# Reading the Interface: A Minibinder on a Rhodanese Domain

One phenylalanine anchors this site. It sits in a strand of the target, a rhodanese domain-containing protein from Gemmatimonadota, and five side chains of the starting binder crowd onto it. Structures and binding effects alike are computed here; nobody has measured them.

Target sequence: MKRAGCEVLLDIREKMEPRPVGVPDDIEAAGLEYINIPVGHARGSDATLARIRETVKQLVDKKRKAFFYCSSGNRVGASLIPYLMLDQGFEQEDAVNTAMRCGMRSAELMEWALDYVKRQTAST

Starting binder, 68 residues: QRRRRRRRRLSFRAYDDDGEEEEYYIEDADFDPGETFTFIAVLNGRLRLFLVRINEDGELELIDEIRQ

Predicted complex (target, then binder):
């Protein structure tokens, strides 16, 4: 049986949200990379989505294994939509279904992500 | 509450496209029950997303697997 370790913890909680006692210190002490890209419970900026998209793209392109989390998956699911559509070629329905399976429940966060995708594609 | 665990790894198991079992792990950083993660991996050249959650015993459970 093959074993493979996580290499990155991608944490998209806001700065003031409580974290487990071992985050980030025990994660970093174990040699993992800890990345925090704060996402709230309402619409955020295009820059936040762009940063998450680029981070996920780099992880996948380099075949790095990553745990991506916020709490319940609501923000994780929504923030994955740009990567799935723009970089993996998902149709909108498939990207939204994937996000919901990851825990997305917020229509506002979903619309934020889809509006970002629309703006990125309209620039051409 | 007193520290109950020394350095531990949390793990879950999944199967690759050839039916071979693989174990994925992360350092236990005292994650709380109910915390939910999307584990991102490339297996056999394909994107895989695993929904995993910390259970009531503090162990990592595989909840769902999303294939490309």
């Amino acid at each position: 049986m093959k074993r493979a370790g996580c290499e990155v913890l991608l944490d998209i909680r806001e700065k003031m949200e409580p974290r487990p006692v071992g985050v980030p210190d025990d994660i970093e002490a174990a040699g993992l990379e800890y990345i925090n890209i704060p996402v709230g419970h309402a619409r955020g900026s295009d820059a936040t989505l762009a940063r998450i998209r680029e981070t996920v793209k780099q992880l996948v392109d380099k075949k790095r294994k990553a745990f991506f989390y916020c709490s319940s998956g609501n923000r994780v699911g929504a923030s994955l939509i740009p990567y799935l559509m723009l970089d993996q070629g998902f149709e909108q329905e498939d990207a939204v279904n994937t996000a919901m399976r990851c825990g997305m429940r917020s229509a506002e966060l979903m619309e934020w992500a889809l509006d970002y995708v629309k703006r990125q594609t309209a620039s051409t | 509450q007193r520290r109950r665990r020394r350095r531990r790894r949390l793990s879950f198991r999944a199967y690759d496209d050839d039916g071979e079992e693989e174990e994925y792990y992360i350092e236990d950083a005292d994650f709380d029950p109910g915390e939910t993660f999307t584990f991102i991996a490339v297996l056999n050249g394909r994107l895989r997303l695993f929904l995993v959650r910390i259970n009531e015993d503090g162990e990592l459970e595989l909840i769902d697997e999303i294939r490309q």

That phenylalanine is the target's F67, met by the binder's I26, F37, F39, V52 and L60. To one side, binder strand 2 pairs with the target's K2 to C6. Beyond strand 2, a binder loop at A29 and D30 lies near the target's P20 to I27. Strand 5 reaches the target's R101.

Each candidate below carries mutations on the parent, the best design so far. Try to answer each question before reading on.

## The A29–D30 loop and the start of strand 3

Candidate 1 carries D30L, T36N and I66Q. In the parent, D30 sits near the target's D26, a like charge. T36 makes backbone hydrogen bonds with S71 and packs against S72, while I66 packs against T98 and R101. Explain whether this variant is predicted to gain or lose affinity compared with the parent.

Prediction: It loses affinity, by a large margin, and the parent stays. Yet L30 now packs against the target's P20, V23 and I27, N36 adds a hydrogen bond to the backbone of S72, and Q66 adds one to R101. The contacts don't explain the loss, and no single mutation can be blamed.

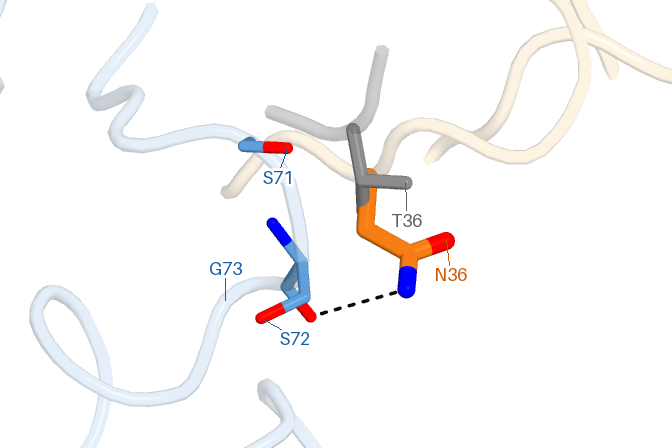
T36N near the target's S71, S72 and G73, with the old side chain gray, the new one orange and the target's residues blue. Each close-up shows one of several predicted models, with close polar atoms joined by dashes; the discussion ignores those that don't recur across predictions.

Candidate 2 carries A29H, L47D and D64Q. A29 bonds through its backbone with the target's G22 and packs against G22 and I27. L47 packs against V60 and Q88, and D64 forms a salt bridge with R101. Do these mutations strengthen the predicted binding?

Prediction: No, binding gets much weaker, and the parent stays. H29 keeps only I27, D47 has no steady contact, and Q64 is merely near R101. A likely reason is charge: D47 puts an acid where a greasy side chain packed, and Q64 cannot form a salt bridge.

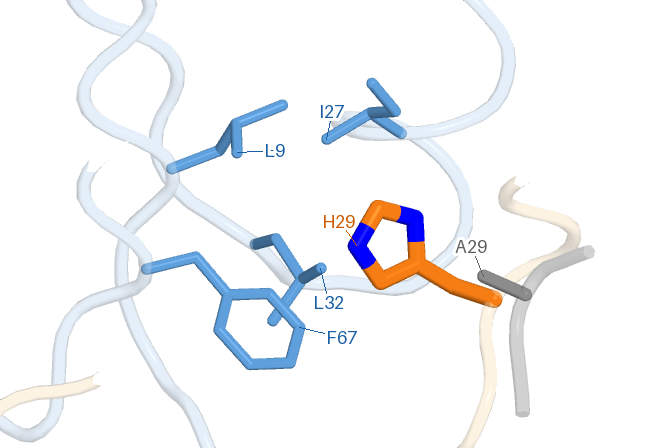
A29H near the target's L9, I27, L32 and F67, with the old binder laid onto the new pose.

Candidate 3 carries E21P, T36I and E65D. E21 packs against the target's M1, T36 holds its place by S71 and S72, and the backbone of E65 hydrogen-bonds to R101. Would this variant be predicted to outcompete the parent?

Prediction: Yes, plausibly it would, by a plain margin, and it becomes the new parent. P21 still packs against M1 and I36 against S72, though the backbone bonds to S71 and R101 are gone. Perhaps an uncharged residue suits M1 better than glutamate does, but the three mutations aren't separated.

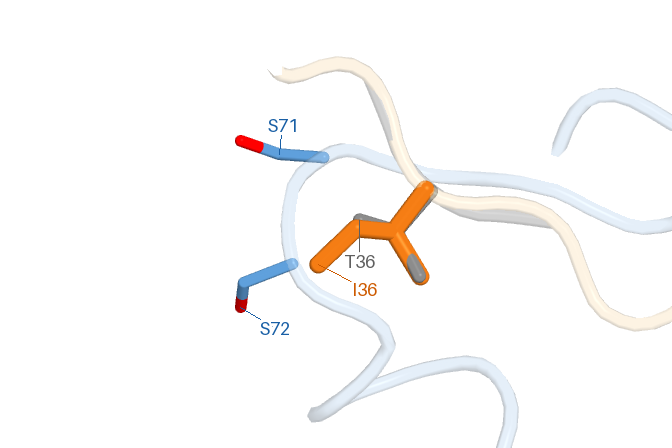
T36I near the target's S71 and S72.

Candidate 4 carries R7Y, A29T and D30W. R7 has no steady target contact. A29 has its bond with G22 and its packing on G22 and I27, and D30 lies loosely near P20, V21 and G22. I'd be much obliged if you could tell me whether the set is predicted to improve affinity.

Prediction: No, affinity drops sharply, and the parent stays. W30 packs against the target's L9, R13, P20, V23, I27 and Y69, while T29 loses its bond with G22. The binder's F31 also lets go of P20 and V23, so the bulky tryptophan may be displacing its neighbors.

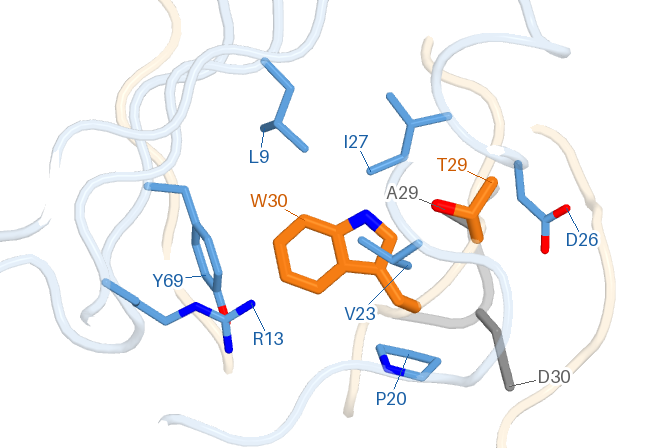
D30W and A29T near the target's L9, R13, P20, V23, D26, I27 and Y69.

## Strand 2 beside the target's K2 to C6

Candidate 5 carries R7K, E23D and A41P. R7 touches nothing steadily. E23 packs against the target's M1, pairs through its backbone with K2 and A4, and forms a salt bridge with R3. A41 sits loosely near K65. Explain whether this variant is predicted to gain or lose affinity.

Prediction: It loses a great deal of affinity, and the parent stays. D23 keeps the pairing and the salt bridge, so suspicion falls elsewhere. P41 loses touch with K65, and proline, which has no backbone N–H, often sits poorly within a strand. That remains an inference.

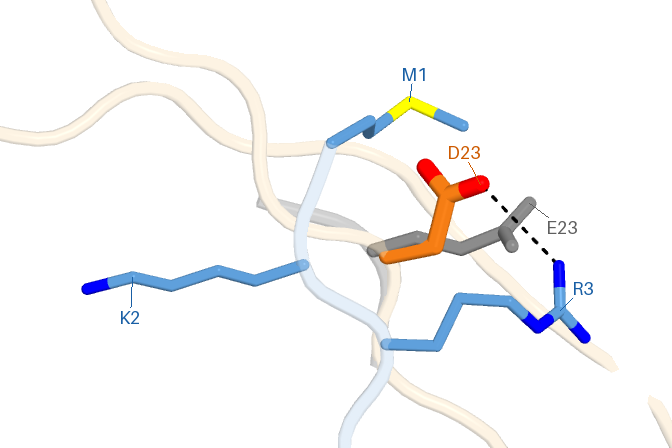
E23D near the target's M1, K2 and R3.

Candidate 6 carries R7E, P21A and L49N. R7 is again without contact, P21 packs against the target's M1, and L49 lies loosely near T98. Do these mutations strengthen the predicted binding?

Prediction: No, binding gets far weaker, and the parent stays. A21 still packs against M1 and even gains a backbone hydrogen bond with K2, while N49 stays loosely near T98. The contacts don't account for the loss.

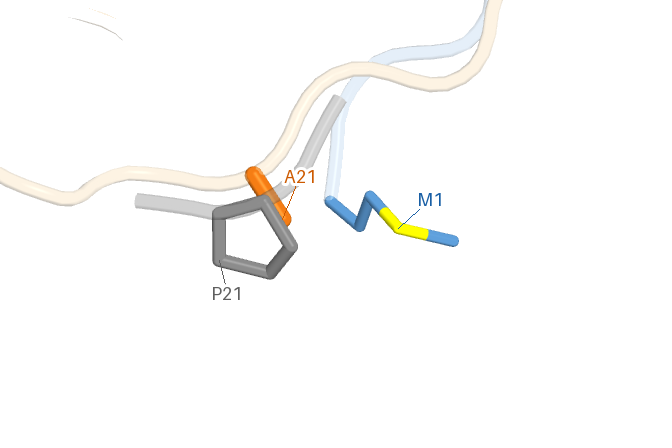
P21A near the target's M1.

Candidate 7 carries Y24F, E27N and I66W. Y24 packs against the target's A4 and K65, E27 against A30, and I66 against R101 and C102. Would this variant be predicted to outcompete the parent?

Prediction: No, plausibly it would lose badly, and the parent stays. F24 and N27 keep their contacts. W66 packs against T98 and R101 but gives up C102; its size may be awkward there, though the trial doesn't isolate it.

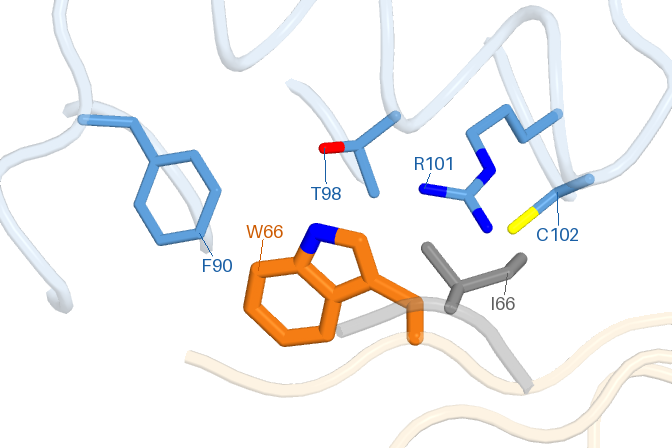
I66W near the target's F90, T98, R101 and C102.

Candidate 8 carries P21W, I26W and I40W. P21 packs against the target's M1 and I26 against C6, L32 and F67. I40 pairs through its backbone with A66 and packs against F68. Is this set predicted to improve affinity, if you'd be so kind as to say?

Prediction: No, affinity drops sharply, and the parent stays. W26 adds L9 and I27, and W40 spreads over V56, L59, V60, A66 and F68, but W21 loses M1. Three large side chains may simply be too much bulk; more contact does not guarantee better predicted binding.

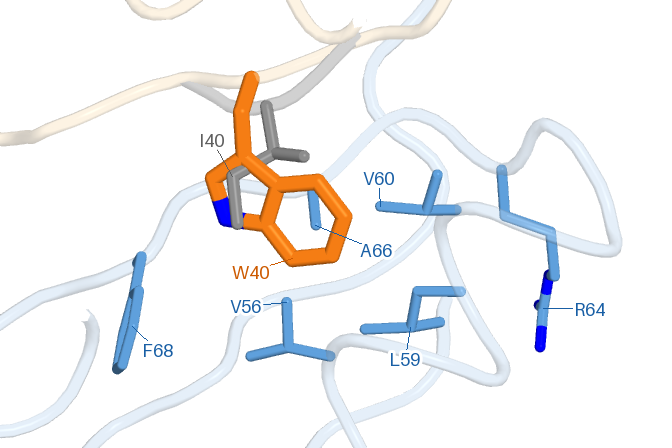
I40W near the target's V56, L59, V60, R64, A66 and F68.

Candidate 9 carries Y25V, A41G and I66V. Y25 packs against the target's R3, A4 and G5 and pairs through its backbone with A4 and C6. A41 is loosely near K65, and I66 packs against R101 and C102. Explain whether this variant is predicted to gain or lose affinity.

Prediction: It loses affinity heavily, and the parent stays. V25 keeps only loose contact with A4, C6 and F67, and the backbone pairing is gone. G41 touches nothing steadily; V66 packs against T98 and R101. A likely reason is that valine is too small to replace the aromatic ring at 25.

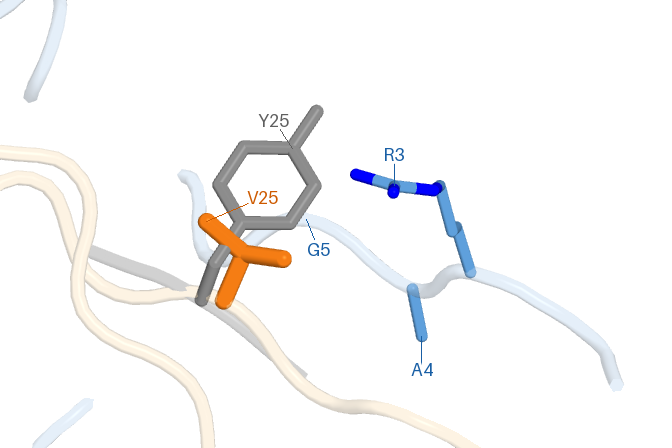
Y25V near the target's R3, A4 and G5.

## The greasy patch around F67

Candidate 10 carries R7Q, V52A and L60M. R7 has no steady contact, while V52 and L60 both pack against the target's F67. Do these mutations strengthen the predicted binding?

Prediction: No, binding gets far weaker, and the parent stays. M60 still packs against F67, but A52 no longer reaches it. The smaller side chain probably leaves F67 less well covered.

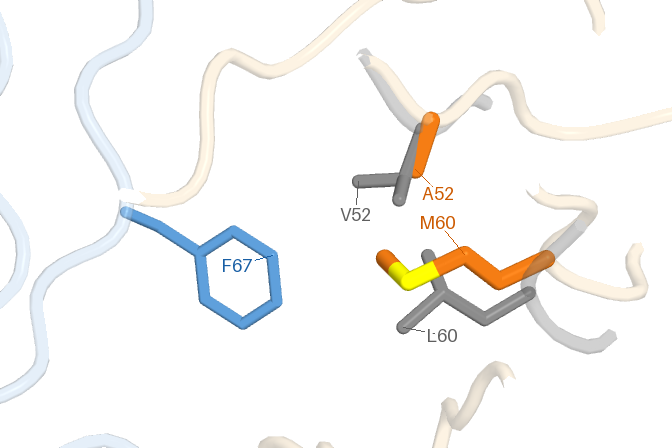
L60M and V52A near the target's F67.

Candidate 11 carries I26V, E27W and L60H. I26 packs against the target's C6, L32 and F67, E27 against A30, and L60 against F67. Would this variant be predicted to outcompete the parent?

Prediction: No, plausibly it would lose by a wide margin, and the parent stays. V26 keeps F67 but drops C6 and L32, W27 moves to I27, and H60 only grazes F67. Less greasy surface around F67 is a plausible reason.

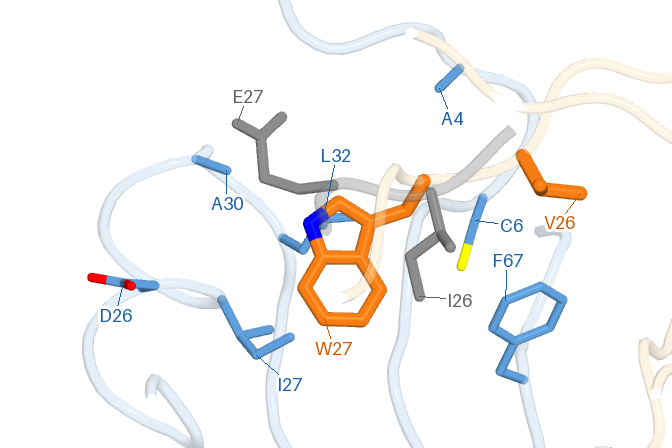
I26V and E27W near the target's A4, C6, D26, I27, A30, L32 and F67.

## The loop facing the target's P20 to A30

Candidate 12 carries E22K, E27D and D30S. E22 packs against the target's K2, E27 against A30, and D30 lies loosely near P20, V21 and G22. Could you kindly say whether affinity is predicted to improve?

Prediction: No, affinity drops plainly, and the parent stays. K22 is only loosely near M1, K2 and A4, D27 near A30, and S30 near P20 and V21. Placing lysine beside the target's K2 brings like charges together, a likely cost.

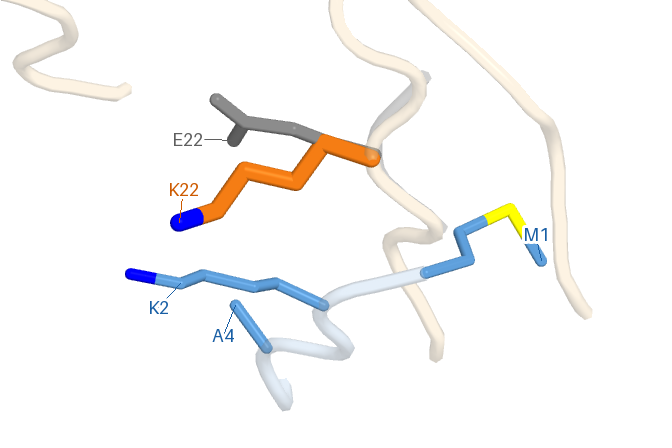
E22K near the target's M1, K2 and A4.

Candidate 13 carries E27D, A29P and I36T. E27 packs against the target's A30, A29 bonds with G22 and packs against G22 and I27, and I36 packs against S72. Explain whether this variant is predicted to gain or lose affinity.

Prediction: Neither; affinity is conserved, and the parent stays. P29 keeps the bond with G22 and adds V23, T36 regains its backbone bonds with S71, and D27 stays loosely near I27 and A30. With the main contacts kept, an even result is unsurprising.

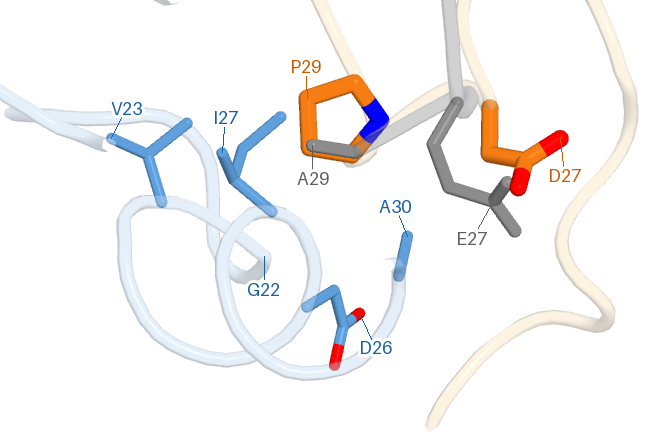
A29P and E27D near the target's G22, V23, D26, I27 and A30.

Candidate 14 carries A29V, E35D and L49V. A29 has its bond with G22 and its packing on G22 and I27, E35 forms a salt bridge with the target's R13, and L49 is loosely near T98. Do these mutations strengthen the predicted binding?

Prediction: No, binding gets much weaker, and the parent stays. V29 keeps I27 but loses G22. D35 trades R13 for a hydrogen bond and packing on Y69, and V49 drifts near C102. Which change matters most can't be told.

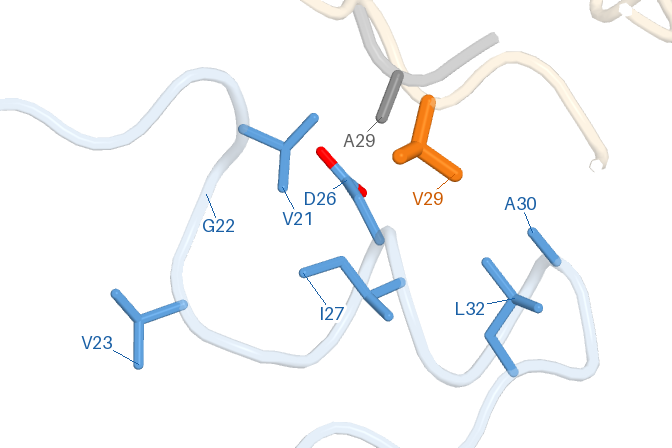
A29V near the target's V21, G22, V23, D26, I27, A30 and L32.

Candidate 15 carries D30I, E35Q and T38L. D30 lies loosely near P20, V21 and G22, E35 forms its salt bridge with R13, and T38 pairs through its backbone with the target's F68. Would this variant be predicted to outcompete the parent?

Prediction: No, plausibly it would lose, by a plain margin, and the parent stays. I30 packs against P20, and L38 keeps its pairing while adding F68, V76 and C102. Q35 packs against Y69 and hydrogen-bonds to the backbone of C70, but, being neutral, it can't keep the salt bridge. The added contacts don't explain the drop.

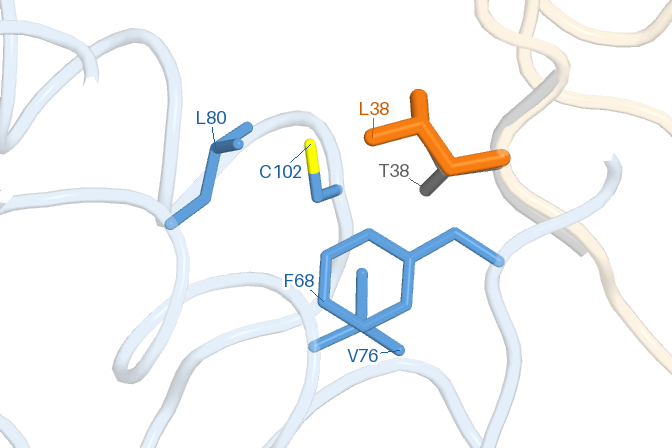
T38L near the target's F68, V76, L80 and C102.

## Strands 2 and 3 side by side

Candidate 16 carries E22V, Y25F and F37L. E22 packs against the target's K2, Y25 against R3, A4 and G5 with backbone pairing to A4 and C6, and F37 against F67 and Y69. Is affinity predicted to improve? I'd be grateful to know.

Prediction: Yes, affinity improves plainly, and this is the new parent. V22, F25 and L37 keep all those contacts. F25 retains the ring without the hydroxyl, so the hydroxyl seems dispensable. The share owed to each mutation is unknown.

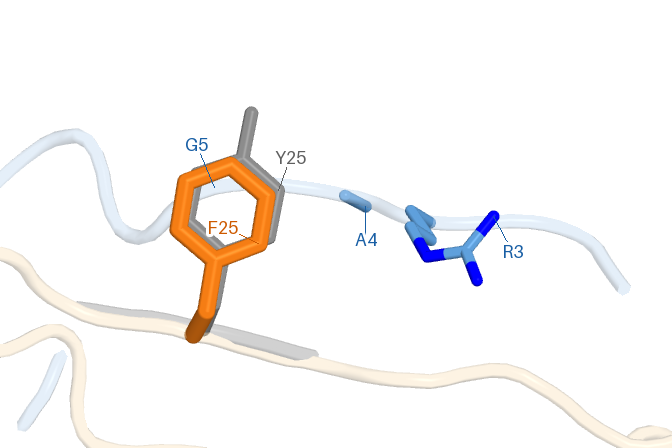
Y25F near the target's R3, A4 and G5.

Candidate 17 carries D28G, E35D and L51V. D28 packs against the target's D26, E35 has its salt bridge with R13 plus a hydrogen bond and packing on Y69, and L51 packs against C102. Explain whether this variant is predicted to gain or lose affinity.

Prediction: It gains affinity, plainly, and becomes the new parent. D35 keeps all its contacts and adds S71, and V51 keeps C102. G28 sits only loosely near D26, and removing an acid from beside that acid may help.

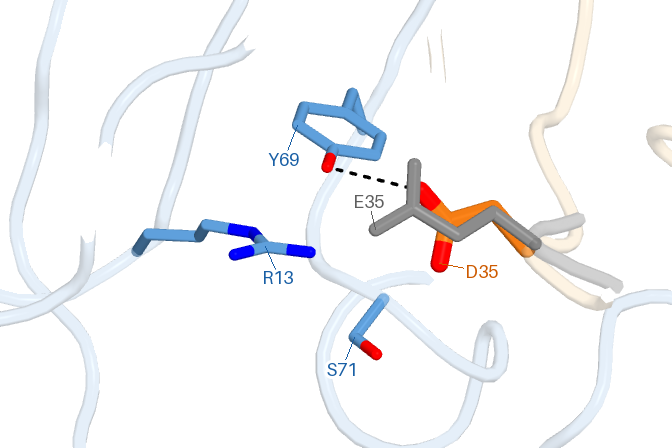
E35D near the target's R13, Y69 and S71.

Candidate 18 carries P21Q, E23D and D35M. P21 packs against the target's M1. E23 packs against M1 and R3, pairs with K2 and A4, and forms a salt bridge with R3. D35 binds R13 and Y69 and packs against S71. Do these mutations strengthen the predicted binding?

Prediction: No, binding stays about the same, and the parent stays. Q21 keeps M1 and gains a backbone bond with K2. D23 keeps its pairing but loses the salt bridge, and M35 keeps only its packing on Y69. Losses and gains may offset each other.

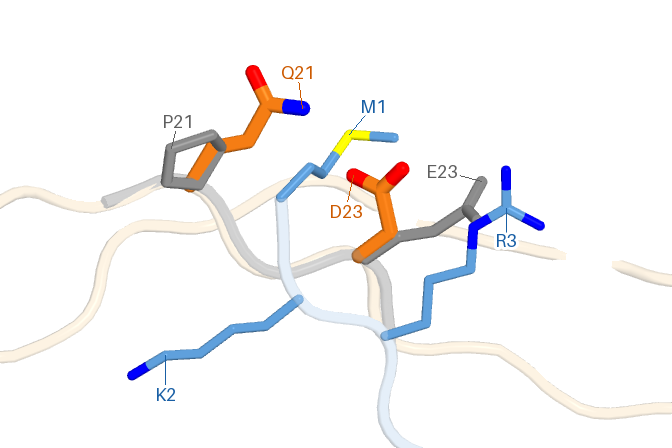
E23D and P21Q near the target's M1, K2 and R3.

The overall best is candidate 17, predicted to bind far more strongly than the starting design; it carries E21P, E22V, Y25F, D28G, E35D, T36I, F37L, L51V and E65D: QRRRRRRRRLSFRAYDDDGEPVEYFIEGADFDPGDILTFIAVLNGRLRLFVVRINEDGELELIDDIRQ

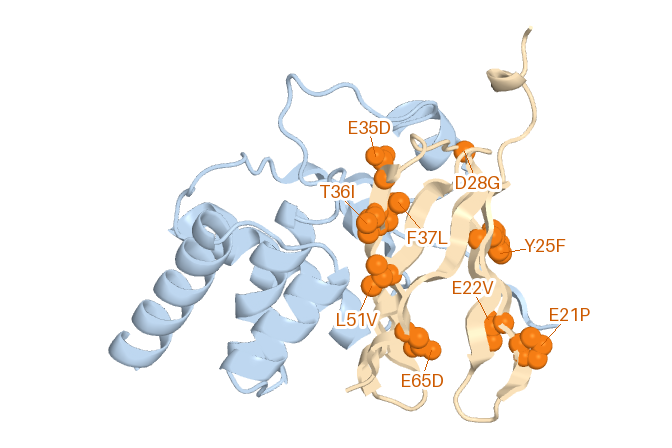
The whole final complex, target pale blue and binder pale orange, with the side chains that differ from the start as orange spheres.

## What this target wants from a binder

The predictions favor a greasy cluster over the target's F67, built from I26, L37, F39, V52 and L60. Trimming or swapping 26, 52 or 60 appears only in losing candidates, always in company. L47, beside V60 and Q88, probably also needs to stay greasy; an acid there lost all contact.

Along strand 2, position 25 favors an aromatic ring: tyrosine and phenylalanine both serve, while valine came with a heavy loss. Position 22 tolerates valine beside the target's K2, but lysine is a poor bet. Position 23 pairs with K2 and A4, and its acid can reach R3. Aspartate there appears in both a heavy loss and an even result, so its cost is unsettled.

In the loop, position 29 accepts alanine or proline; histidine, threonine and valine came only with large losses. Every replacement of D30 sat in a losing candidate, even those that added contact. At 36, threonine and isoleucine look interchangeable. At 35, an acid can hold the target's R13, yet methionine came with an even result, so that salt bridge may not be essential. D64 offers another acid, for R101.

Avoid proline at 41, polar or charged residues in the greasy patch, and tryptophans added for contact alone. Position 7 never touches the target steadily, so it teaches little here.